# Editing a minibinder against an Arachis leucine-rich repeat protein

The target is a disease resistance R13L4/SHOC-2-like LRR domain-containing protein from Arachis, possibly just one domain of it: MFPSLSKLHIYKCPKLQLPCLPSVKDLTVWECSNEQLKSISNLNGLNQLHLDGCDEVSYFQEGMMNMTSLATLQISDFRRLKELPFDITKLTALSDLSINKCYNLECLPEQGWEDLSSLRHLSIIGCYRLGSLPDGVRHLASLQSLTIGHCPVLEKRCEKGTGEDWHKIAHVPHVEFPRF

The starting design is a 72-residue minibinder: MKKKLFVDVEKDENGEVEIDLNGDEDFSEFLEIILDVAEEKLKKYGARVRAIFELDDDGNVKVTILSAEVKN

Predicted structure:
């Protein structure tokens, strides 16, 4: 079925279930549900995933842990979640992680960051309630860039030389605090 | 409100296909059929097809082609 299909963008179809689509490499889903998220595991070859506005997702799905090819994960506009509904540290092929506009996000996983040995780029923007970086971030030896914007608590904690979390990111070559 | 799914299928310069699906109704049981139709139409026109799929209460799916681009 549709072997040349590589990119799938799904807008406002919260009940849409995905069949097995082995050729799809890039998936973007707007306003997904738990049911839709479960079906994403049918995309075995997925390289890039963007989840936007998926506030109905409330539980970690074991199928997500089998996305061994996933290199890029963008999580955007999770307005109600206080913690991510799945363990992003199990996505060990990840090179790029973006967490944007997760307004009520209070924490990230505390364990497993050392397993993200390929992570090169981390971006956290608009996460107003995120209170600190997990200690394991200091073990991200491959991390080349870290962007923290519109995260007032986190930005204060990551101030060079004075912030309580600065020691966790001092090894990162490019640390930015953009003002938008 | 009618149950509608907008489908925008396009072939890129490398021959890889991108599909945009847009709608607020559940088309799950018909998605494989919809993707097969989208592939058929893309092969017919060559470059890009924008279509709307409508689902009635009897489970019938109707496709209307909104626009198409032909490969040179």
């Amino acid at each position: 079925m549709f072997p040349s299909l590589s990119k799938l963008h799904i807008y406002k179809c919260p009940k849409l279930q995905l069949p097995c689509l082995p050729s799809v490499k890039d998936l973007t889903v707007w306003e997904c549900s738990n049911e839709q998220l479960k079906s994403i595991s049918n995309l075995n070859g997925l390289n890039q995933l963007h989840l936007d506005g998926c506030d109905e997702v409330s539980y970690f799905q074991e199928g997500m842990m089998n996305m061994t090819s996933l290199a890029t994960l963008q999580i955007s506009d999770f307005r109600r979640l206080k913690e991510l509904p799945f363990d992003i540290t199990k996505l060990t092929a990840l090179s790029d992680l973006s967490i944007n506009k997760c307004y009520n996000l209070e924490c990230l996983p505390e364990q497993g960051w050392e397993d993200l040995s390929s992570l090169r780029h981390l971006s956290i923007i608009g996460c107003y309630r995120l209170g600190s970086l997990p200690d394991g971030v200091r073990h991200l030896a491959s991390l080349q860039s870290l962007t923290i914007g519109h995260c007032p608590v986190l930005e204060k904690r990551c101030e060079k030389g004075t912030g309580e979390d600065w020691h966790k990111i001092a090894h990162v070559p490019h640390v930015e605090f953009p003002r938008f | 409100m009618k149950k509608k799914l907008f489908v925008d299928v396009e072939k890129d310069e490398n021959g890889e296909v991108e599909i945009d699906l847009n709608g607020d109704e559940d088309f799950s049981e018909f998605l494989e059929i919809i993707l097969d139709v989208a592939e058929e139409k893309l092969k017919k026109y060559g470059a890009r097809v924008r279509a709307i799929f409508e689902l009635d209460d009897d489970g019938n799916v109707k496709v209307t082609i909104l626009s198409a681009e032909v490969k040179n």

The site lies at the target's N-terminal end, where a strand running from Lys7 to Tyr11 is flanked by loops carrying Phe2 on one side and Lys15 through Pro19 on the other. The binder pairs its second strand with that target strand, while the following loop and helix rest against the target's loops.

All structures and changes in binding described here come from computation, not from measurement. Each variant is built on the best design so far and compared with it.

## 1. What does Arg50Asn do?

Predicted binding stays about the same. Position 50 is on the binder's third strand, where neither arginine nor asparagine keeps in touch with the target, so the lost charge probably matters little to the interface. The edit is not kept.

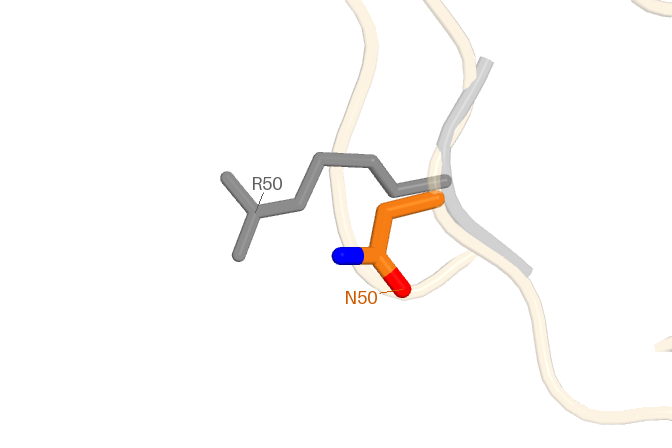
Arg50Asn, with the old side chain in gray and the new in orange; target residues, blue in these close-ups, are too distant to appear. The close-ups each come from a single predicted structure, whose polar contacts are dashed; the text counts only contacts that most of the models share.

## 2. How do Phe27Leu and Glu32Pro fare?

The pair leaves modelled binding essentially unchanged and is set aside. In the binder's loop, Leu27 grazes target Leu16 just as phenylalanine does. In the helix, Pro32 stays against target Pro19 but gives up Met1, suggesting that this Met1 contact is dispensable.

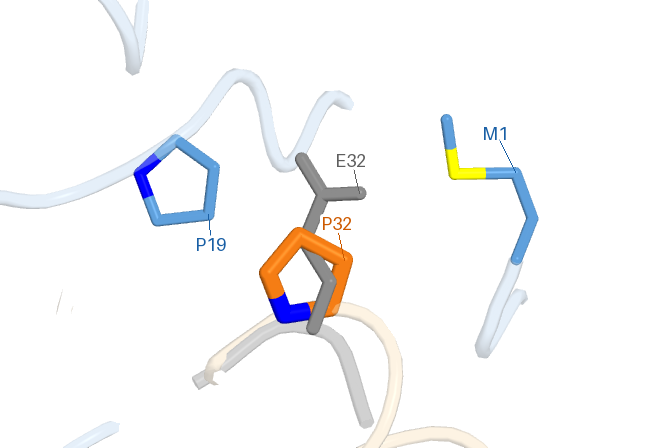
Glu32Pro beside target Met1 and Pro19.

## 3. What happens with Ala38Thr?

This edit is predicted to boost binding. On the binder's helix, alanine only just reaches target Phe2, whereas threonine sits against it. The larger, branched side chain plausibly fills space beside the aromatic ring. With no other edit involved, Thr38 earns the credit and joins the best design so far.

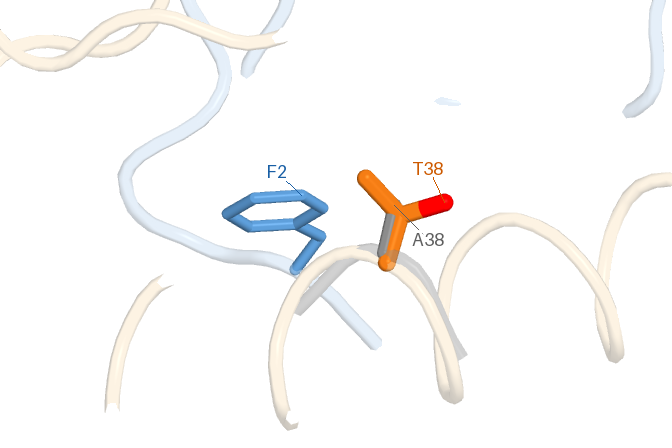
Ala38Thr beside target Phe2.

## 4. Does Glu29Lys make a difference?

It makes no appreciable difference to predicted binding. The edit reverses a charge in the binder's loop, but neither residue makes lasting contact with the target, which may explain the indifference. This variant is not carried forward.

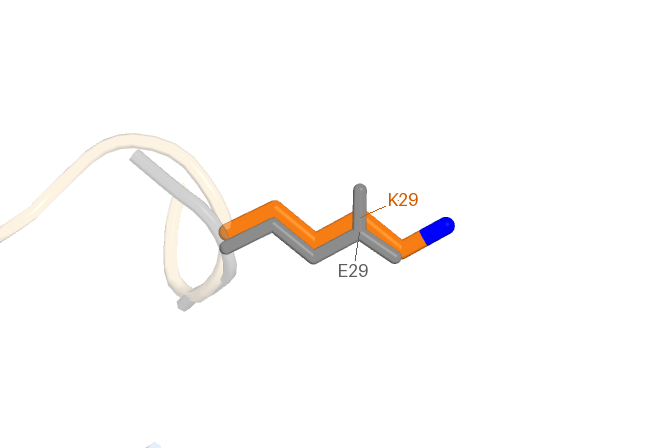
Glu29Lys, with no target residue near enough to draw.

## 5. What comes of Glu18Phe, Glu25Asn and Glu39Asp?

Together they are predicted to diminish binding sharply, and none is kept. On the binder's second strand, Phe18 still lies against target Lys7 and His9, but loses glutamate's hydrogen bond to His9 and its negative charge beside the lysine. In the helix, the shorter Asp39 leaves target Phe2 and merely brushes Pro3 and Ser4. Loop residue Asn25 loses a faint contact with target Lys15.

Binder Val17 also loses its backbone hydrogen bond to target Ser4, and a new salt bridge from binder Glu16 to target Lys7 does not rescue the variant. Positions 18 and 39 are plausible culprits, though neither is isolated.

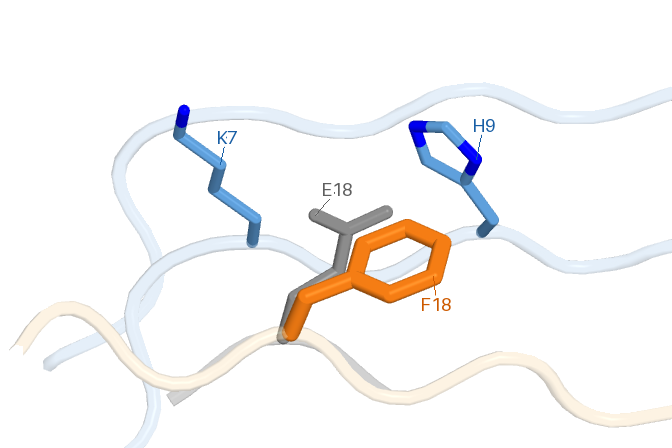
Glu18Phe with target Lys7 and His9.

## 6. What about Glu16Phe with Glu25Gln?

This variant is predicted to diminish binding and is dropped. Phe16, on the binder's second strand, remains against target Ser6 but cannot make glutamate's hydrogen bond to it. Position 25 skims target Lys15 either way, so the bulky, nonpolar ring at 16 is the likelier cause.

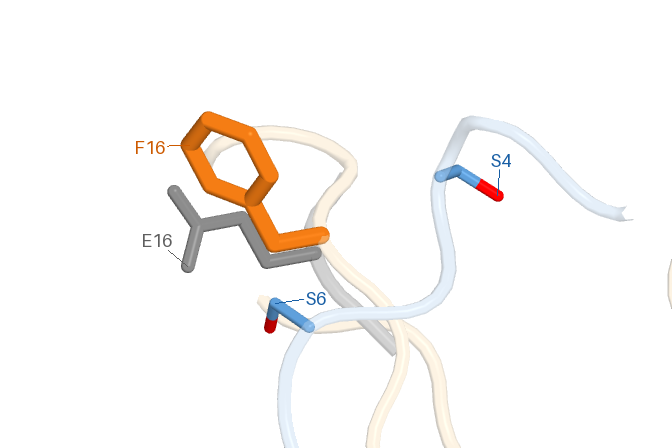
Glu16Phe near target Ser4 and Ser6.

## 7. How does the design respond to Asp20Asn?

Computed binding holds roughly level. On the binder's second strand, Asp20 hydrogen-bonds to target His9 and leans on both His9 and Tyr11. Asparagine keeps only the contact with His9, without the bond, so that bond seems to contribute little. Asp20 stays in place.

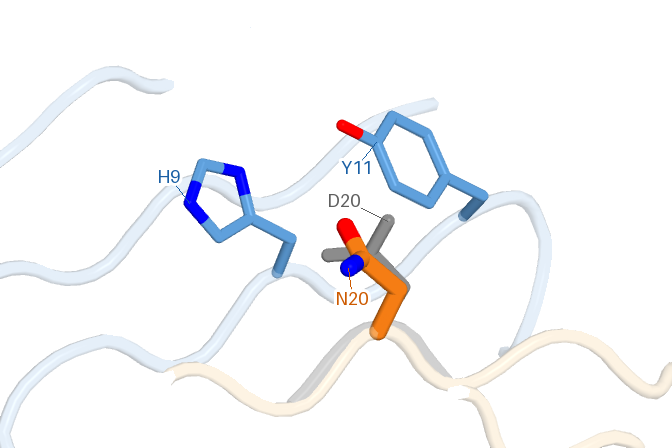
Asp20Asn alongside target His9 and Tyr11.

## 8. What follows from Glu16Lys, Glu18Leu, Leu21Ser and Leu31Phe?

The set is predicted to diminish binding severely and is discarded. No reliable bound arrangement emerges, so there are no new contacts to read.

Beforehand, binder Glu16 and Glu18 hydrogen-bond to target Ser6 and His9, respectively. Binder Leu21 nestles against target Leu8 and Ile10, and binder Leu31 against target Leu16 and Pro19. Disturbing polar and hydrophobic contacts together may be more than the interface tolerates.

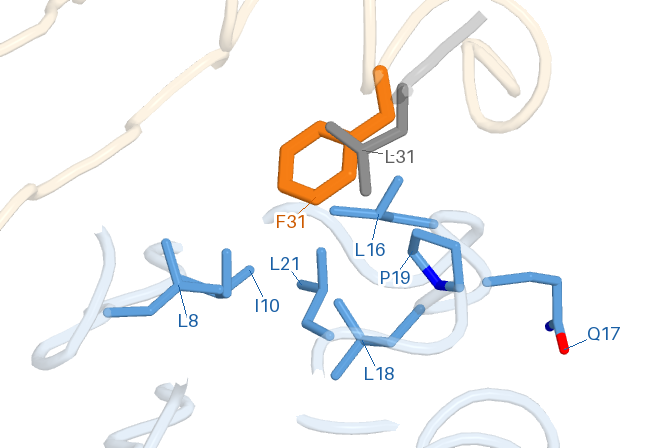
Leu31Phe with target residues including Leu16, Gln17 and Pro19.

## 9. Where do Ile19Val and Asn22Arg lead?

These second-strand edits are predicted to boost binding, and both are kept. The smaller Val19 loses touch with target Phe2 but retains Leu5, Leu8 and the backbone hydrogen bonds to Lys7 and His9. Binder Arg22 rests on target Tyr11, as asparagine does.

Arginine's flat, charged tip can interact favorably with an aromatic ring, which is one possible reason. The contacts themselves do not explain the gain or reveal which edit supplies it.

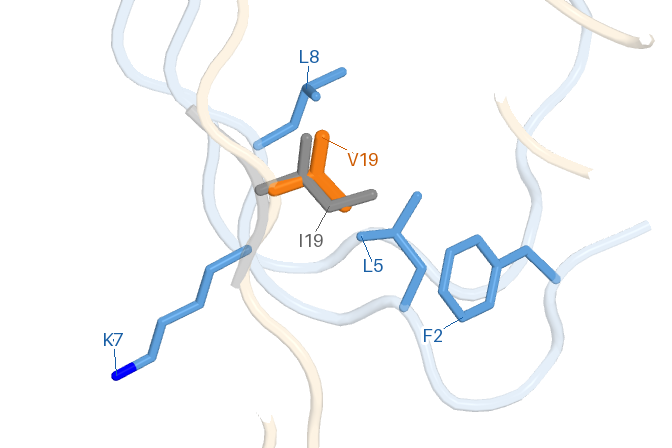
Ile19Val among target Phe2, Leu5, Lys7 and Leu8.

## 10. What is the effect of Arg22Glu, Glu39Phe and Leu42Phe?

They are predicted to diminish binding greatly, so the best design so far stands. Binder Glu22 still meets target Tyr11 and binder Phe39 still meets target Phe2, but helix residue Phe42 loses leucine's light touch on Phe2. Binder Val17 also comes away from target Phe2 and Leu5.

The added rings may disturb the fit around Phe2, although the charge reversal at 22 could also contribute.

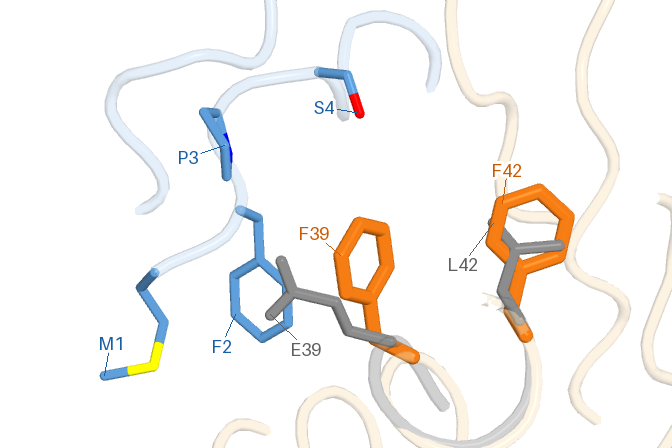
Glu39Phe and Leu42Phe with target Met1, Phe2, Pro3 and Ser4.

## 11. How do Asp20Ile, Glu29Lys and Ala47Lys perform?

The trio is predicted to boost binding and enters the best design so far. Binder Asp20 by now contacts only target His9, while isoleucine spans His9 and Tyr11. Binder Lys29 grazes target Leu16, and third-strand Lys47 has no persistent target contact. Binder Val19 and Glu32 also regain target Phe2 and Met1, respectively.

Isoleucine suits a strand and offers the target's rings a nonpolar surface, but its share of the gain remains an inference.

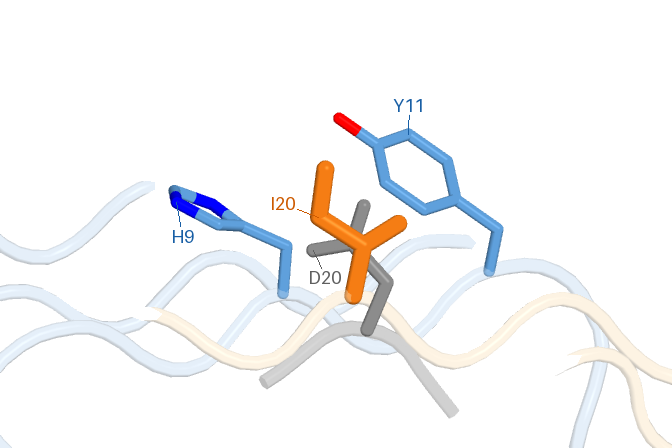
Asp20Ile next to target His9 and Tyr11.

## 12. What do Glu18Lys, Val19Ile, Ser28Met and Asp36Pro bring?

This combination is predicted to diminish binding steeply and is rejected. Binder Lys18 loses the hydrogen bond to target His9 and puts a positive charge beside target Lys7. Binder Pro36 loses a slight contact with target Met1, and proline can distort a helix. Either could be costly.

The other edits look milder: Ile19 has the same partners as valine, and loop residue Met28 reaches target Gln17 as well as Lys15.

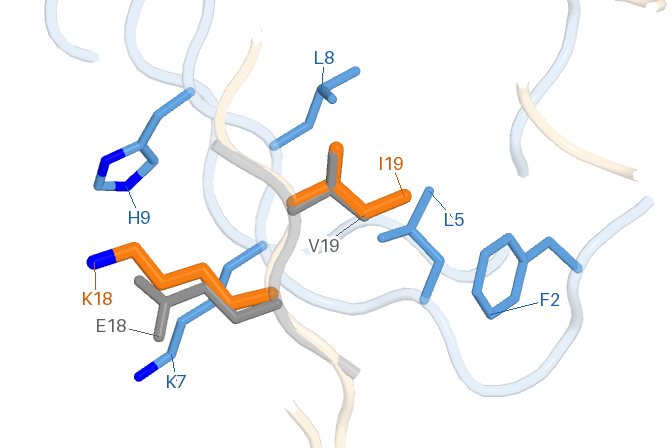
Val19Ile and Glu18Lys with target Phe2, Leu5, Lys7, Leu8 and His9.

## 13. How do Ser28Asn, Glu39Lys and Leu42Arg play out?

They are predicted to diminish binding by a wide margin, and none is retained. Binder Asn28 keeps serine's contact with target Lys15. Binder Glu39, however, lies against target Phe2 and hydrogen-bonds to its backbone, whereas lysine only skims that region. Arg42 trades a light touch on target Phe2 for one on Ser4.

Binder Val17 and Val19 lose Phe2 too, and binder Leu21 loses target Leu8. The long, positive side chains on the helix probably unsettle this hydrophobic cluster.

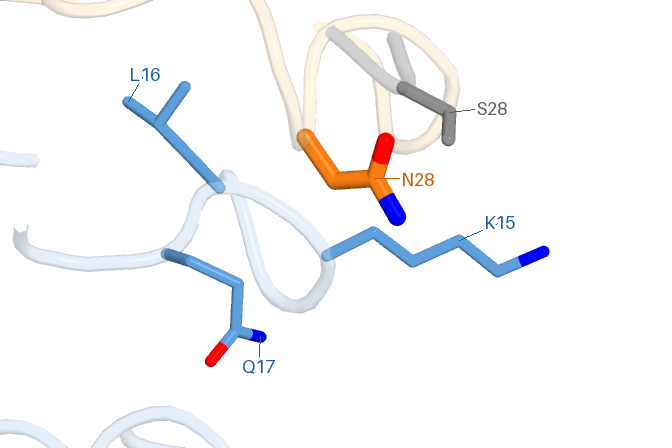
Ser28Asn near target Lys15, Leu16 and Gln17.

## 14. What changes with Glu25Lys, Arg50Asn, Ala51Met and Ile52Leu?

This variant is predicted to boost binding, and all its edits carry forward. Binder Glu25 sits near the similarly charged target Glu31; lysine removes that pairing and lightly contacts target Lys12, Pro14 and Lys15. Binder Lys29 gains a backbone hydrogen bond to target Gln17, although binder Val19 and Leu35 lose target Phe2 and Leu21, respectively.

Relief of repulsion may help. So might an indirect effect of the third-strand edits at 50 to 52, which have no stable target contact before or after.

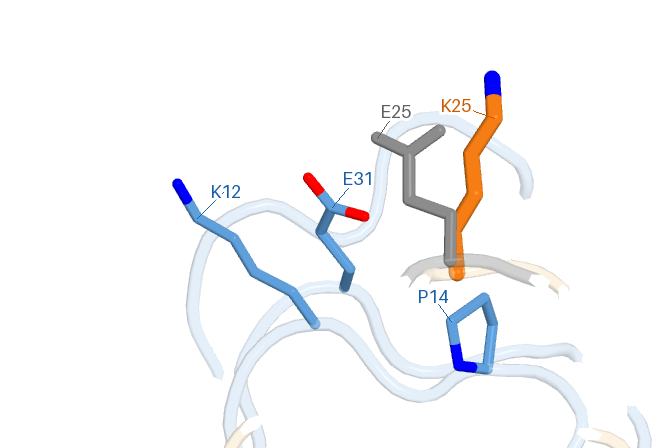
Glu25Lys with target Lys12, Pro14 and Glu31.

## 15. Does Asp24Asn shift the prediction?

Expected binding hardly moves, and the edit is left out. In the binder's loop, aspartate's glancing contact with target Lys12 becomes a backbone hydrogen bond, and binder Gly23 gains one with target Tyr11. Extra hydrogen bonds in a model evidently need not improve the overall prediction.

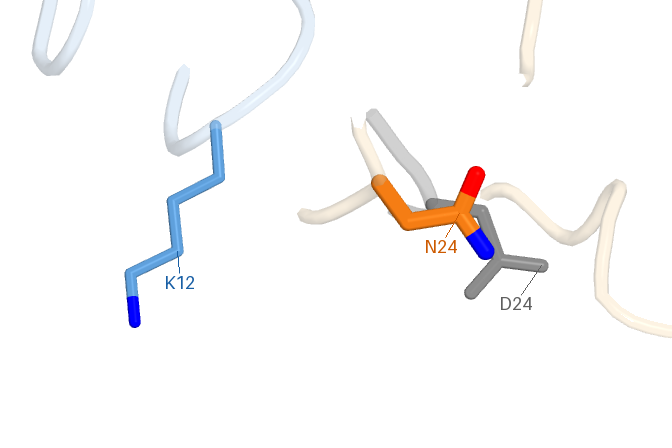
Asp24Asn beside target Lys12.

## 16. What results from Ile20Asn, Lys25Asp, Phe30Thr and Ala68Val?

Modelled binding is much the same, so the set is not adopted. Binder Asn20 still covers target His9 and Tyr11, and loop residue Thr30 still meets target Gln17. Binder Asp25 settles against target Pro14, while binder Ser28 loses target Lys15. Position 68, on the fourth strand, remains outside the interface.

Unless these edits offset one another, neither a hydrophobic residue at 20 nor a positive charge at 25 is essential, which tempers the explanations for variants 11 and 14.

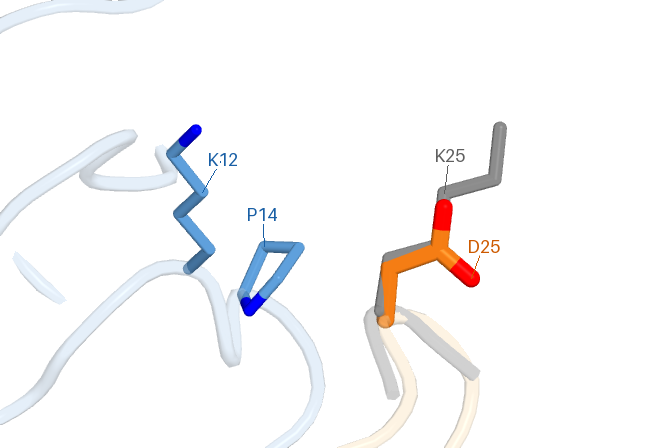
Lys25Asp near target Lys12 and Pro14.

## 17. How does Glu16Thr compare?

It comes out about even in predicted binding, and Glu16 stays. At this stage the glutamate rests on target Ser6 without its earlier hydrogen bond. Threonine only brushes target Ser4 and Ser6, and binder Val17 loses a hydrogen bond to Ser6. A small polar residue thus appears tolerable at 16.

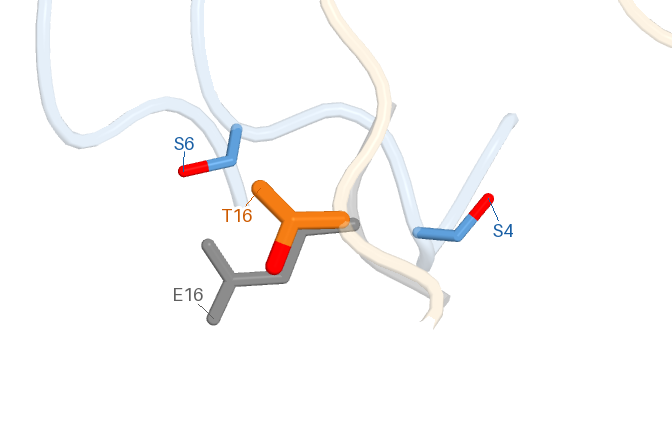
Glu16Thr alongside target Ser4 and Ser6.

## The resulting design

The best design overall is variant 14: MKKKLFVDVEKDENGEVEVILRGDKDFSKFLEIILDVTEEKLKKYGKRVNMLFELDDDGNVKVTILSAEVKN

It carries Ile19Val, Asp20Ile, Asn22Arg, Glu25Lys, Glu29Lys, Ala38Thr, Ala47Lys, Arg50Asn, Ala51Met and Ile52Leu. Together these are predicted to boost binding greatly over the start, and the interface is modelled with confidence.

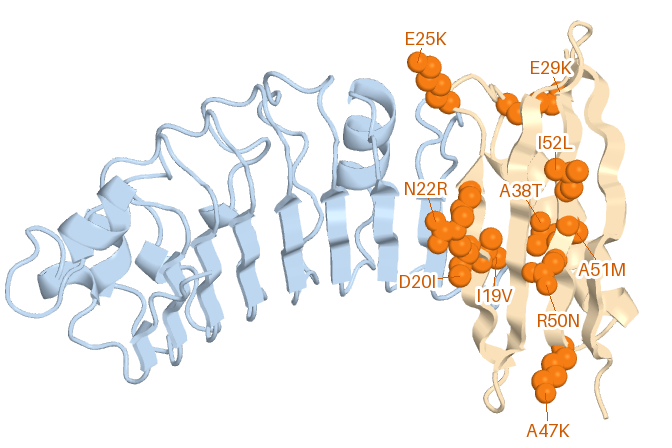
The whole final complex, with the target in pale blue, the binder in pale orange and side chains that differ from the start as orange spheres.

## What this target wants from a binder

The predictions favor a binder strand whose backbone, at Val17, Val19 and Leu21, pairs with the target between Ser4 and Tyr11. Aliphatic side chains at 17 and 19 suit the patch formed by target Phe2, Leu5 and Leu8, while Glu18 complements target Lys7 and His9. Position 20 accepts isoleucine or asparagine, and arginine at 22 is a plausible partner for target Tyr11.

On the helix, the predictions favor a close fit around target Phe2 from Leu35, Thr38, Glu39 and Leu42, with Thr38 the only gain traced to a single edit. Between strand and helix, binder Asp26 forms a salt bridge with target Lys15, and the backbones of binder Lys29 and Leu31 hold target Gln17. Several side chains in this loop tolerate substitution.

The changes to avoid, each seen only alongside other edits, are hydrophobic or positive replacements for Glu18, replacing Glu39, aromatic or positive residues at 16 or 42, and possibly Ser21, Phe31 or Pro36. Predicted binding fares best when the strand pairing and the enclosure of target Phe2 are preserved together.